Side-chain edits to a minibinder for a thioredoxin-like fold protein

The target is a thioredoxin-like fold domain-containing protein from Syntrophales, and the sequence used may be a single domain of it. The site spans helix, loop and strand, with nonpolar side chains and exposed backbone bordered by charged residues. The structures are models and the outcomes are computed, so every effect on binding is a prediction rather than a measurement.

Target sequence: MSKNSVKQVMIDNRQIGIVGLETAIEKAKTVCAKSSESEISSYLLGAVSDQNYIPSSAAAAYGKALLREYKIALNLPVDPETQNGLTILVLGMGCARCDQLQSDVRDVLSEMQIAADIRHVTDIREISHFGILGAPALVINNKVVAVGEIPPKSLIRRWITDACGIYF

Starting binder, 78 residues: SRERARRVERRFNYLVFMRELYRHFGGDAEEAFEFILKRIPASEKRLARRLMQAVRENPDFDPETGRRLAAEILDELQ

In silico complex, binder last:
Amino acid sequence: MSKNSVKQVMIDNRQIGIVGLETAIEKAKTVCAKSSESEISSYLLGAVSDQNYIPSSAAAAYGKALLREYKIALNLPVDPETQNGLTILVLGMGCARCDQLQSDVRDVLSEMQIAADIRHVTDIREISHFGILGAPALVINNKVVAVGEIPPKSLIRRWITDACGIYF
Amino acid sequence: SRERARRVERRFNYLVFMRELYRHFGGDAEEAFEFILKRIPASEKRLARRLMQAVRENPDFDPETGRRLAAEILDELQ
Repeated sequence: MSKNSVKQVMIDNRQIGIVGLETAIEKAKTVCAKSSESEISSYLLGAVSDQNYIPSSAAAAYGKALLREYKIALNLPVDPETQNGLTILVLGMGCARCDQLQSDVRDVLSEMQIAADIRHVTDIREISHFGILGAPALVINNKVVAVGEIPPKSLIRRWITDACGIYF
Repeated sequence: SRERARRVERRFNYLVFMRELYRHFGGDAEEAFEFILKRIPASEKRLARRLMQAVRENPDFDPETGRRLAAEILDELQ
């Protein structure tokens, strides 16, 4: 069995192949037995760096994903936030403009080749918790970015890019 | 101006949202308005109250009337 097998890992909603991850996790089970999560993350990042290109701007995202894989391998609790770097909500009571906004967001996600679910929030009581005066509204990672209009796709692309830290 | 047209259309969309809320809650609509007012920024409460009042006075406005109301509200609150 090759110790240099490639394991596919989800990092910022992209599937990325990591060479040598299985071996690094097996070593970490003993080397990091008493280590904090940040120490485990740093160890794993270092252990795979010689066989993988990891841009310094993405190191935090890689570290989180590698730690998640370690926890899965050891049947430890996994932090749900490490699995999804992008949350998109469309707020509105099911109007045609809400449908158009969802379509535009899906178009932008497709163009960026990002797989993300868009949740359409239609319950007026739930919508009111976002402190908005109208619909449709677009929420990206808990930030209301547009209210009462359909923003240009170029702005939607910019907001998604900023929210995920994805470099194109 | 394109900026004014965008502001009018946004307020029209706000009026439509408030009308749908008013219709949805029926007899509870005033409680729903109060709930929203408690959760919006203080800087937006004057606009919110004006929109709610416009809906109370004409809950069945058509799109042409709604856009005229939106323009009036924009000018009134500038």

The starting binder lays helix 1 across target M93, I124, L133 and V147–G148. Helix 2 meets target S128, and the following loop and helix 3 reach L133. Each variant is compared with the template, the best design so far. Residues numbered above 78 always belong to the target.

E20A+H24E, in helix 1, ranks higher than the starting design. H24 only grazes target I124, whereas E24 rests against I124 and R125, forming a backbone hydrogen bond and a salt bridge with R125. Position 20 stays marginal, with alanine brushing M93 and I124. The charge pair is a plausible source of the gain, although this variant cannot separate the edits. Both enter the template.

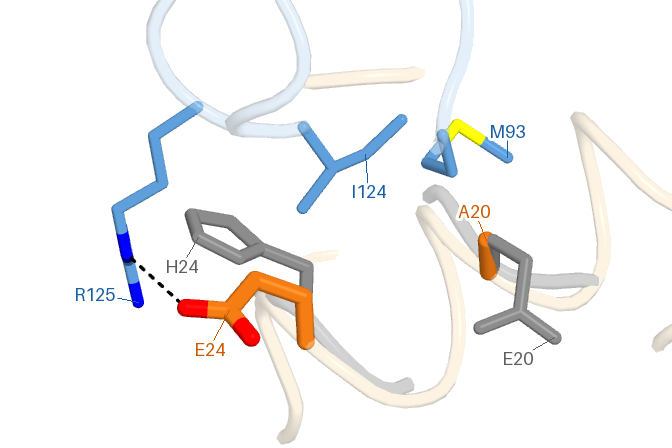
E20A+H24E near target M93, I124 and R125, with the old binder laid onto the new pose, old side chains gray, new ones orange and target residues blue. Here and below, any dashes link polar atoms that lie close in one sampled model; some don't hold up in repeat predictions, and the text doesn't count them.

R10P+N13Y, also in helix 1, ranks lower. In the template, R10 hydrogen bonds to the backbone of target V147, and N13 to R97 and the backbone of G148. The variant cannot be placed reliably, so its contacts are unknown. Proline lacks arginine's donors and tends to disrupt helices, while tyrosine is much bulkier than asparagine; either could be responsible.

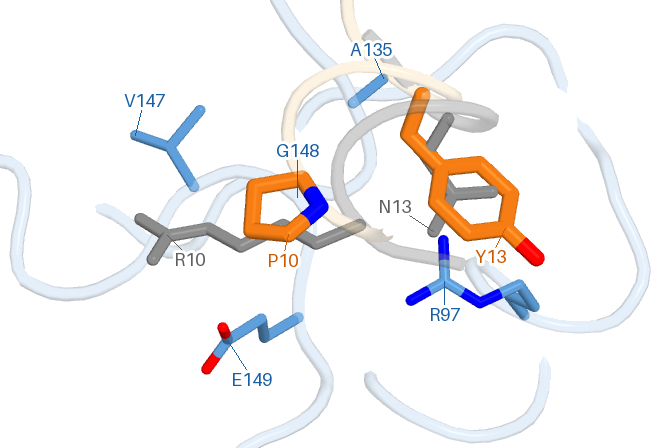
R10P+N13Y with target R97, V147, G148 and E149.

With E44Q, in helix 3, the ranking is essentially unchanged. Both side chains lie against target L133, which suggests that this contact does not depend on charge. Binder R10 gains a salt bridge to E149, and Y14 loses contact with G148. The template keeps E44.

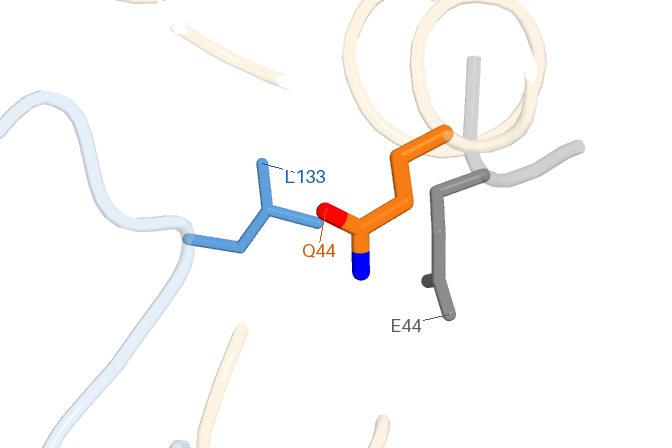
E44Q beside target L133.

Reversing a charge with E24K lowers the ranking. Glutamate's salt bridge and hydrogen bond to target R125 disappear, and lysine only skims I124. A positive side chain is probably a poor neighbor for the arginine, so the result supports keeping glutamate.

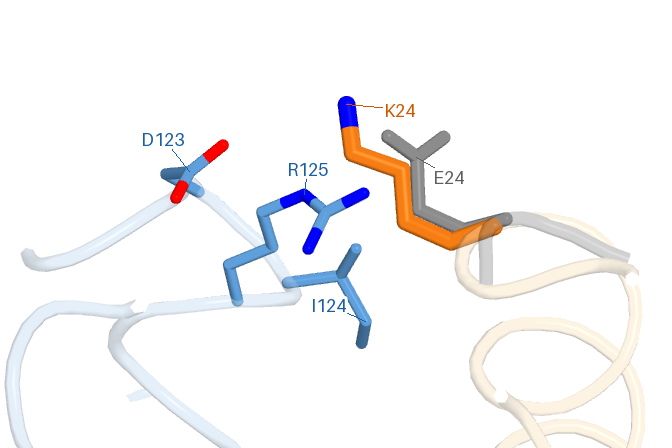
E24K near target D123, I124 and R125, with the old binder laid onto the new pose.

F17S+L21Y, in helix 1, ranks about level with the template. F17 covers a largely nonpolar patch including target M93, I124, I127 and L133, of which serine retains only M93. Y21 keeps leucine's contact with I124 and adds a hydrogen bond to D123. The pose shifts, breaking the backbone hydrogen bonds to V147 and G148 and bringing binder E3 and R10 near like charges. These contacts do not readily explain the tie, and neither edit is kept.

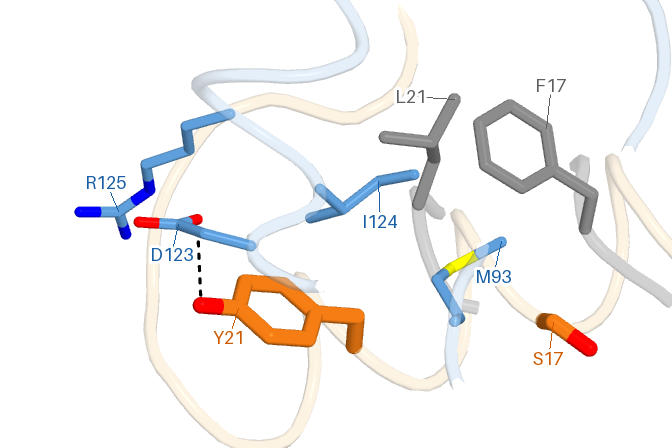
F17S+L21Y near target M93, D123, I124 and R125, with the old binder laid onto the new pose.

The variant R7L ranks much higher. Neither arginine nor leucine makes a lasting target contact from this helix 1 position, and the only contact gained is between binder N13 and target G148. Leucine may steady the helix or relieve crowding of positive charge in an arginine-rich stretch, but the contacts leave the size of the gain unexplained. L7 joins the template.

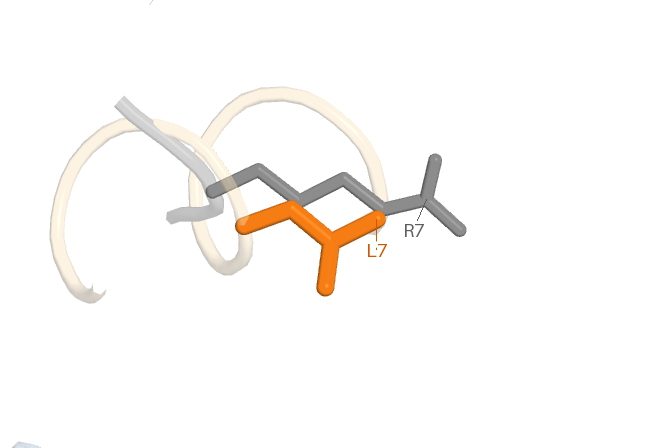
R7L, with no target residue close enough to be drawn.

R39Y, in helix 2, raises the ranking by a large margin. The arginine lies against target G131, while the tyrosine lies against S128 and H129 and hydrogen bonds to H129. Nearby, binder F35 moves from H129 to R125 and S128, and L47 gains contact with L133. A ring bearing a hydroxyl appears to suit this polar stretch of target helix, offering both a broad face and a hydrogen bond. Y39 is carried forward.

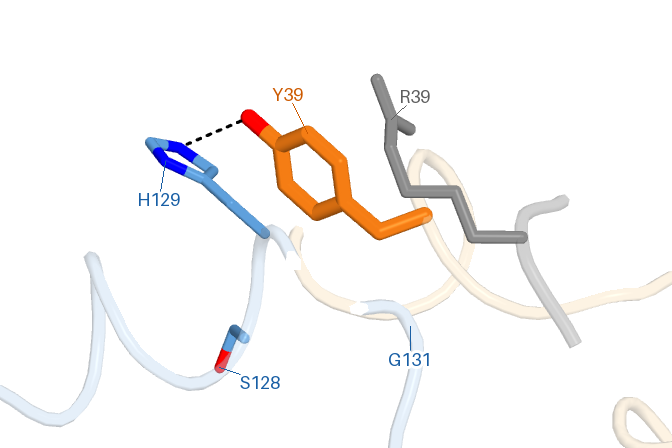
R39Y with target S128, H129 and G131.

A20V+L47M ranks far lower. In helix 1, valine makes only glancing contact with target M93, much as alanine does. In helix 3, methionine loosens the contact that leucine makes with L133. Binder E31 gains a salt bridge to R125, but R6 loses its bridge to E149 and R10 loses its hold on V147 and G148. Valine's weaker helix preference or methionine's poorer fit could underlie the drop.

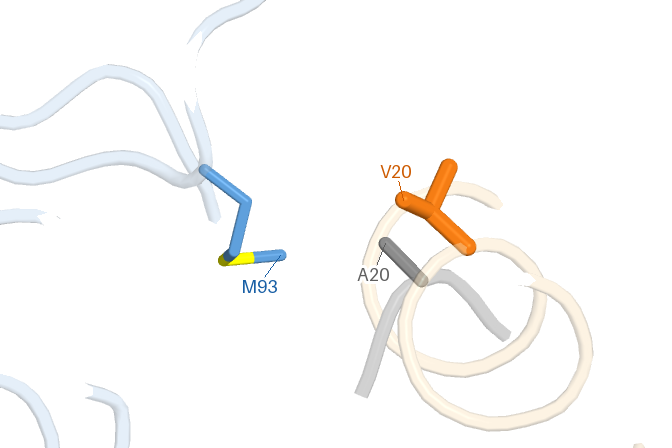
A20V near target M93, with the old binder laid onto the new pose.

P41K, in the loop after helix 2, leaves the ranking about where it is. Proline is only fleetingly near target G131, and lysine finds no consistent partner. The position seems peripheral, and the template retains proline.

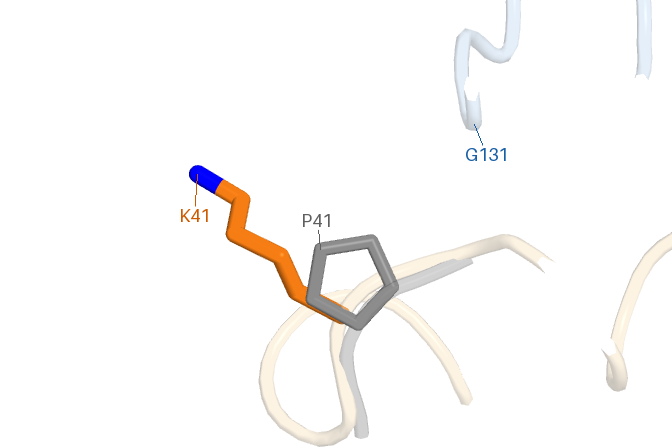
P41K near target G131.

For E24L, the ranking falls. Leucine preserves glutamate's contact with target I124 but gives up R125 and the salt bridge, and neighboring binder F25 also loses R125. Nonpolar contact with I124 apparently does not make up for the charge pair.

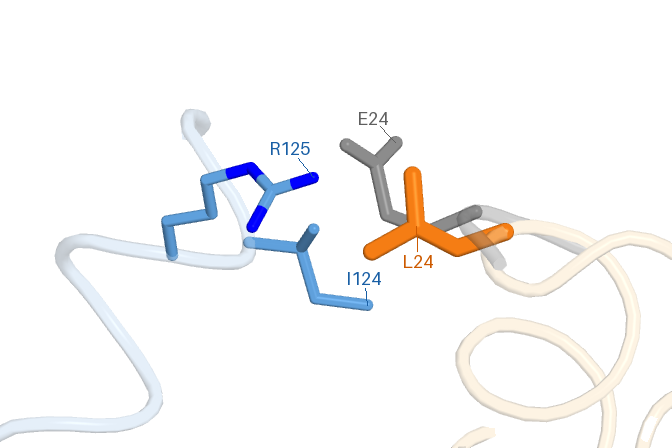
E24L beside target I124 and R125.

I36M, in helix 2, ranks neither clearly higher nor lower. Isoleucine contacts target S128, whereas the longer methionine reaches L133 instead. The exchange seems roughly even, and I36 stays.

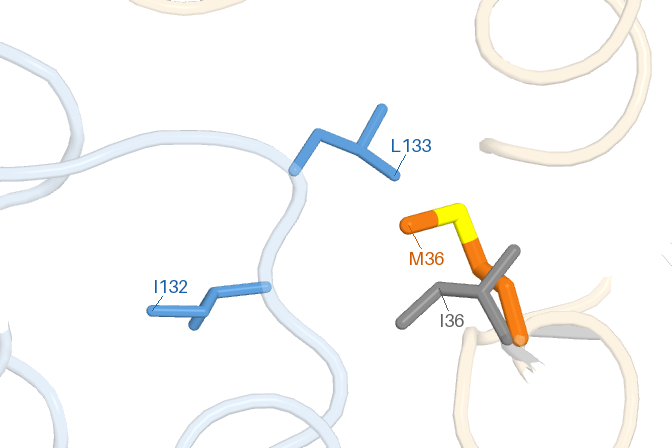
I36M near target I132 and L133, with the old binder laid onto the new pose.

The helix 2 pair F35E+Y39R ranks well below the template, a large drop. F35 lies against target R125 and S128, but glutamate makes no sustained contact, despite the arginine nearby. R39 still touches H129 and bonds to its backbone, but loses tyrosine's contact with S128. Binder R10 and N13 also lose their close fit against G148. Undoing R39Y probably contributes, though the share due to each edit is unresolved.

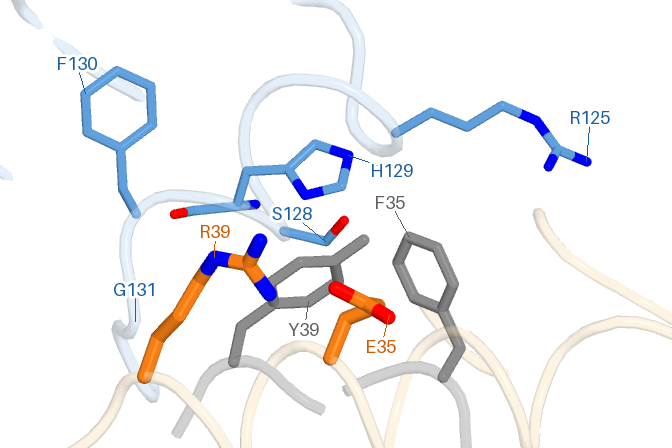
F35E+Y39R with target R125, S128, H129 and G131.

F17W+F35Y ranks sharply lower. Relative to F17, tryptophan leaves target M93 and I124 and picks up I132 and A135. Y35 hydrogen bonds to H129 but gives up phenylalanine's contacts with R125 and S128. Binder R10, N13 and Y14 all lose close contact with G148. The larger side chains may seat the binder differently, but neither can be singled out.

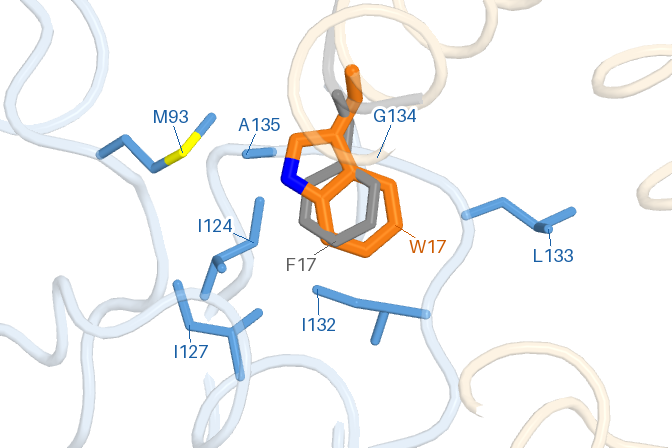
F17W with target M93, I124, I127, I132, L133 and A135.

E24Q, a conservative edit, ranks lower. Glutamine matches glutamate in size and still contacts target I124 and R125, but cannot form the salt bridge. Together with the lysine and leucine variants, this points to the negative charge as the useful feature at position 24.

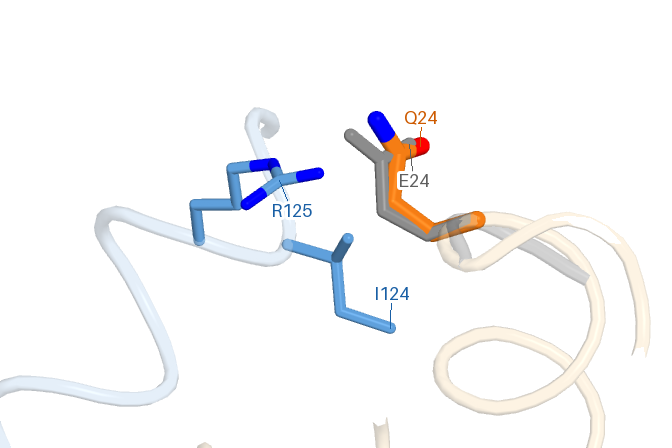
E24Q beside target I124 and R125.

The ranking holds steady with F17Y. Tyrosine keeps phenylalanine's contacts, adds target A135, and hydrogen bonds to both the side chain and backbone of S128. The new bonds may only repay the cost of taking a hydroxyl out of water. F17 remains in the template.

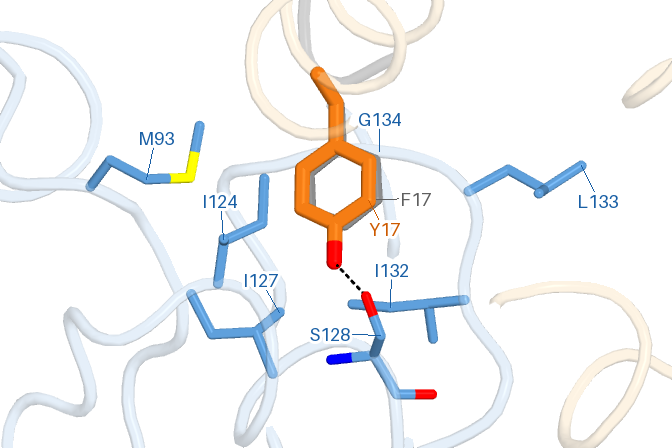
F17Y with target M93, I124, I127, S128 and L133.

F35M ranks much lower. Methionine keeps phenylalanine's contact with target S128 but trades R125 for H129. In helix 1, binder R10 and N13 lose close contact with G148, and Y14 with V147. This single edit shows that position 35 matters to the prediction. Since glutamate and tyrosine there also lose R125, the phenyl ring's fit against R125 and S128 may help seat the whole binder.

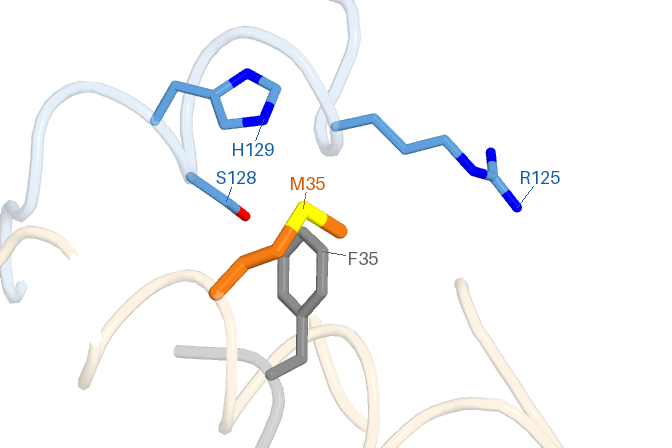
F35M with target R125, S128 and H129.

The best design overall carries R7L+E20A+H24E+R39Y. It ranks far higher than the starting binder, and its interface is predicted with confidence.

Final binder: SRERARLVERRFNYLVFMRALYREFGGDAEEAFEFILKYIPASEKRLARRLMQAVRENPDFDPETGRRLAAEILDELQ

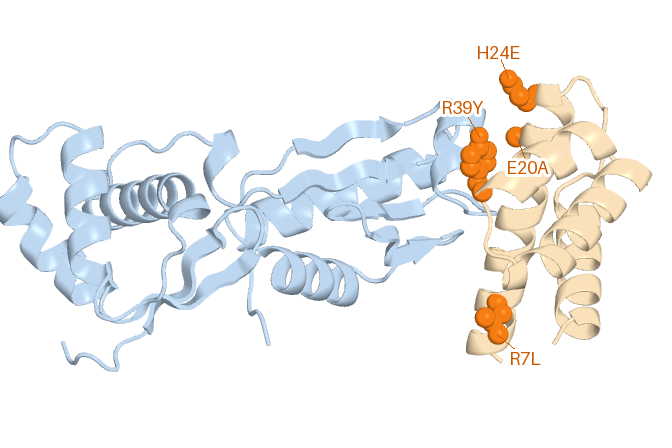
The final complex, with the target pale blue, the binder pale orange and side chains that differ from the start shown as orange spheres.

Along the target helix bearing R125, S128 and H129, the predictions favor a negative charge at binder position 24, phenylalanine at 35 and tyrosine at 39. They also favor leucine over arginine at 7, away from the interface. At the other end of the site, the best model uses R6 and R10 to pair with target E149, and R10 and N13 to bond to the backbone of V147 and G148. Between these regions, Y14, F17, I40 and L47 surround target L133.

Position 17 accepts tyrosine, and even serine when paired with L21Y in a shifted pose, while 36, 41 and 44 tolerate the edits tried. The predictions argue against neutral or positive side chains at 24 and against replacing F35. They also disfavor R10P+N13Y, A20V+L47M and F17W+F35Y, although only as pairs.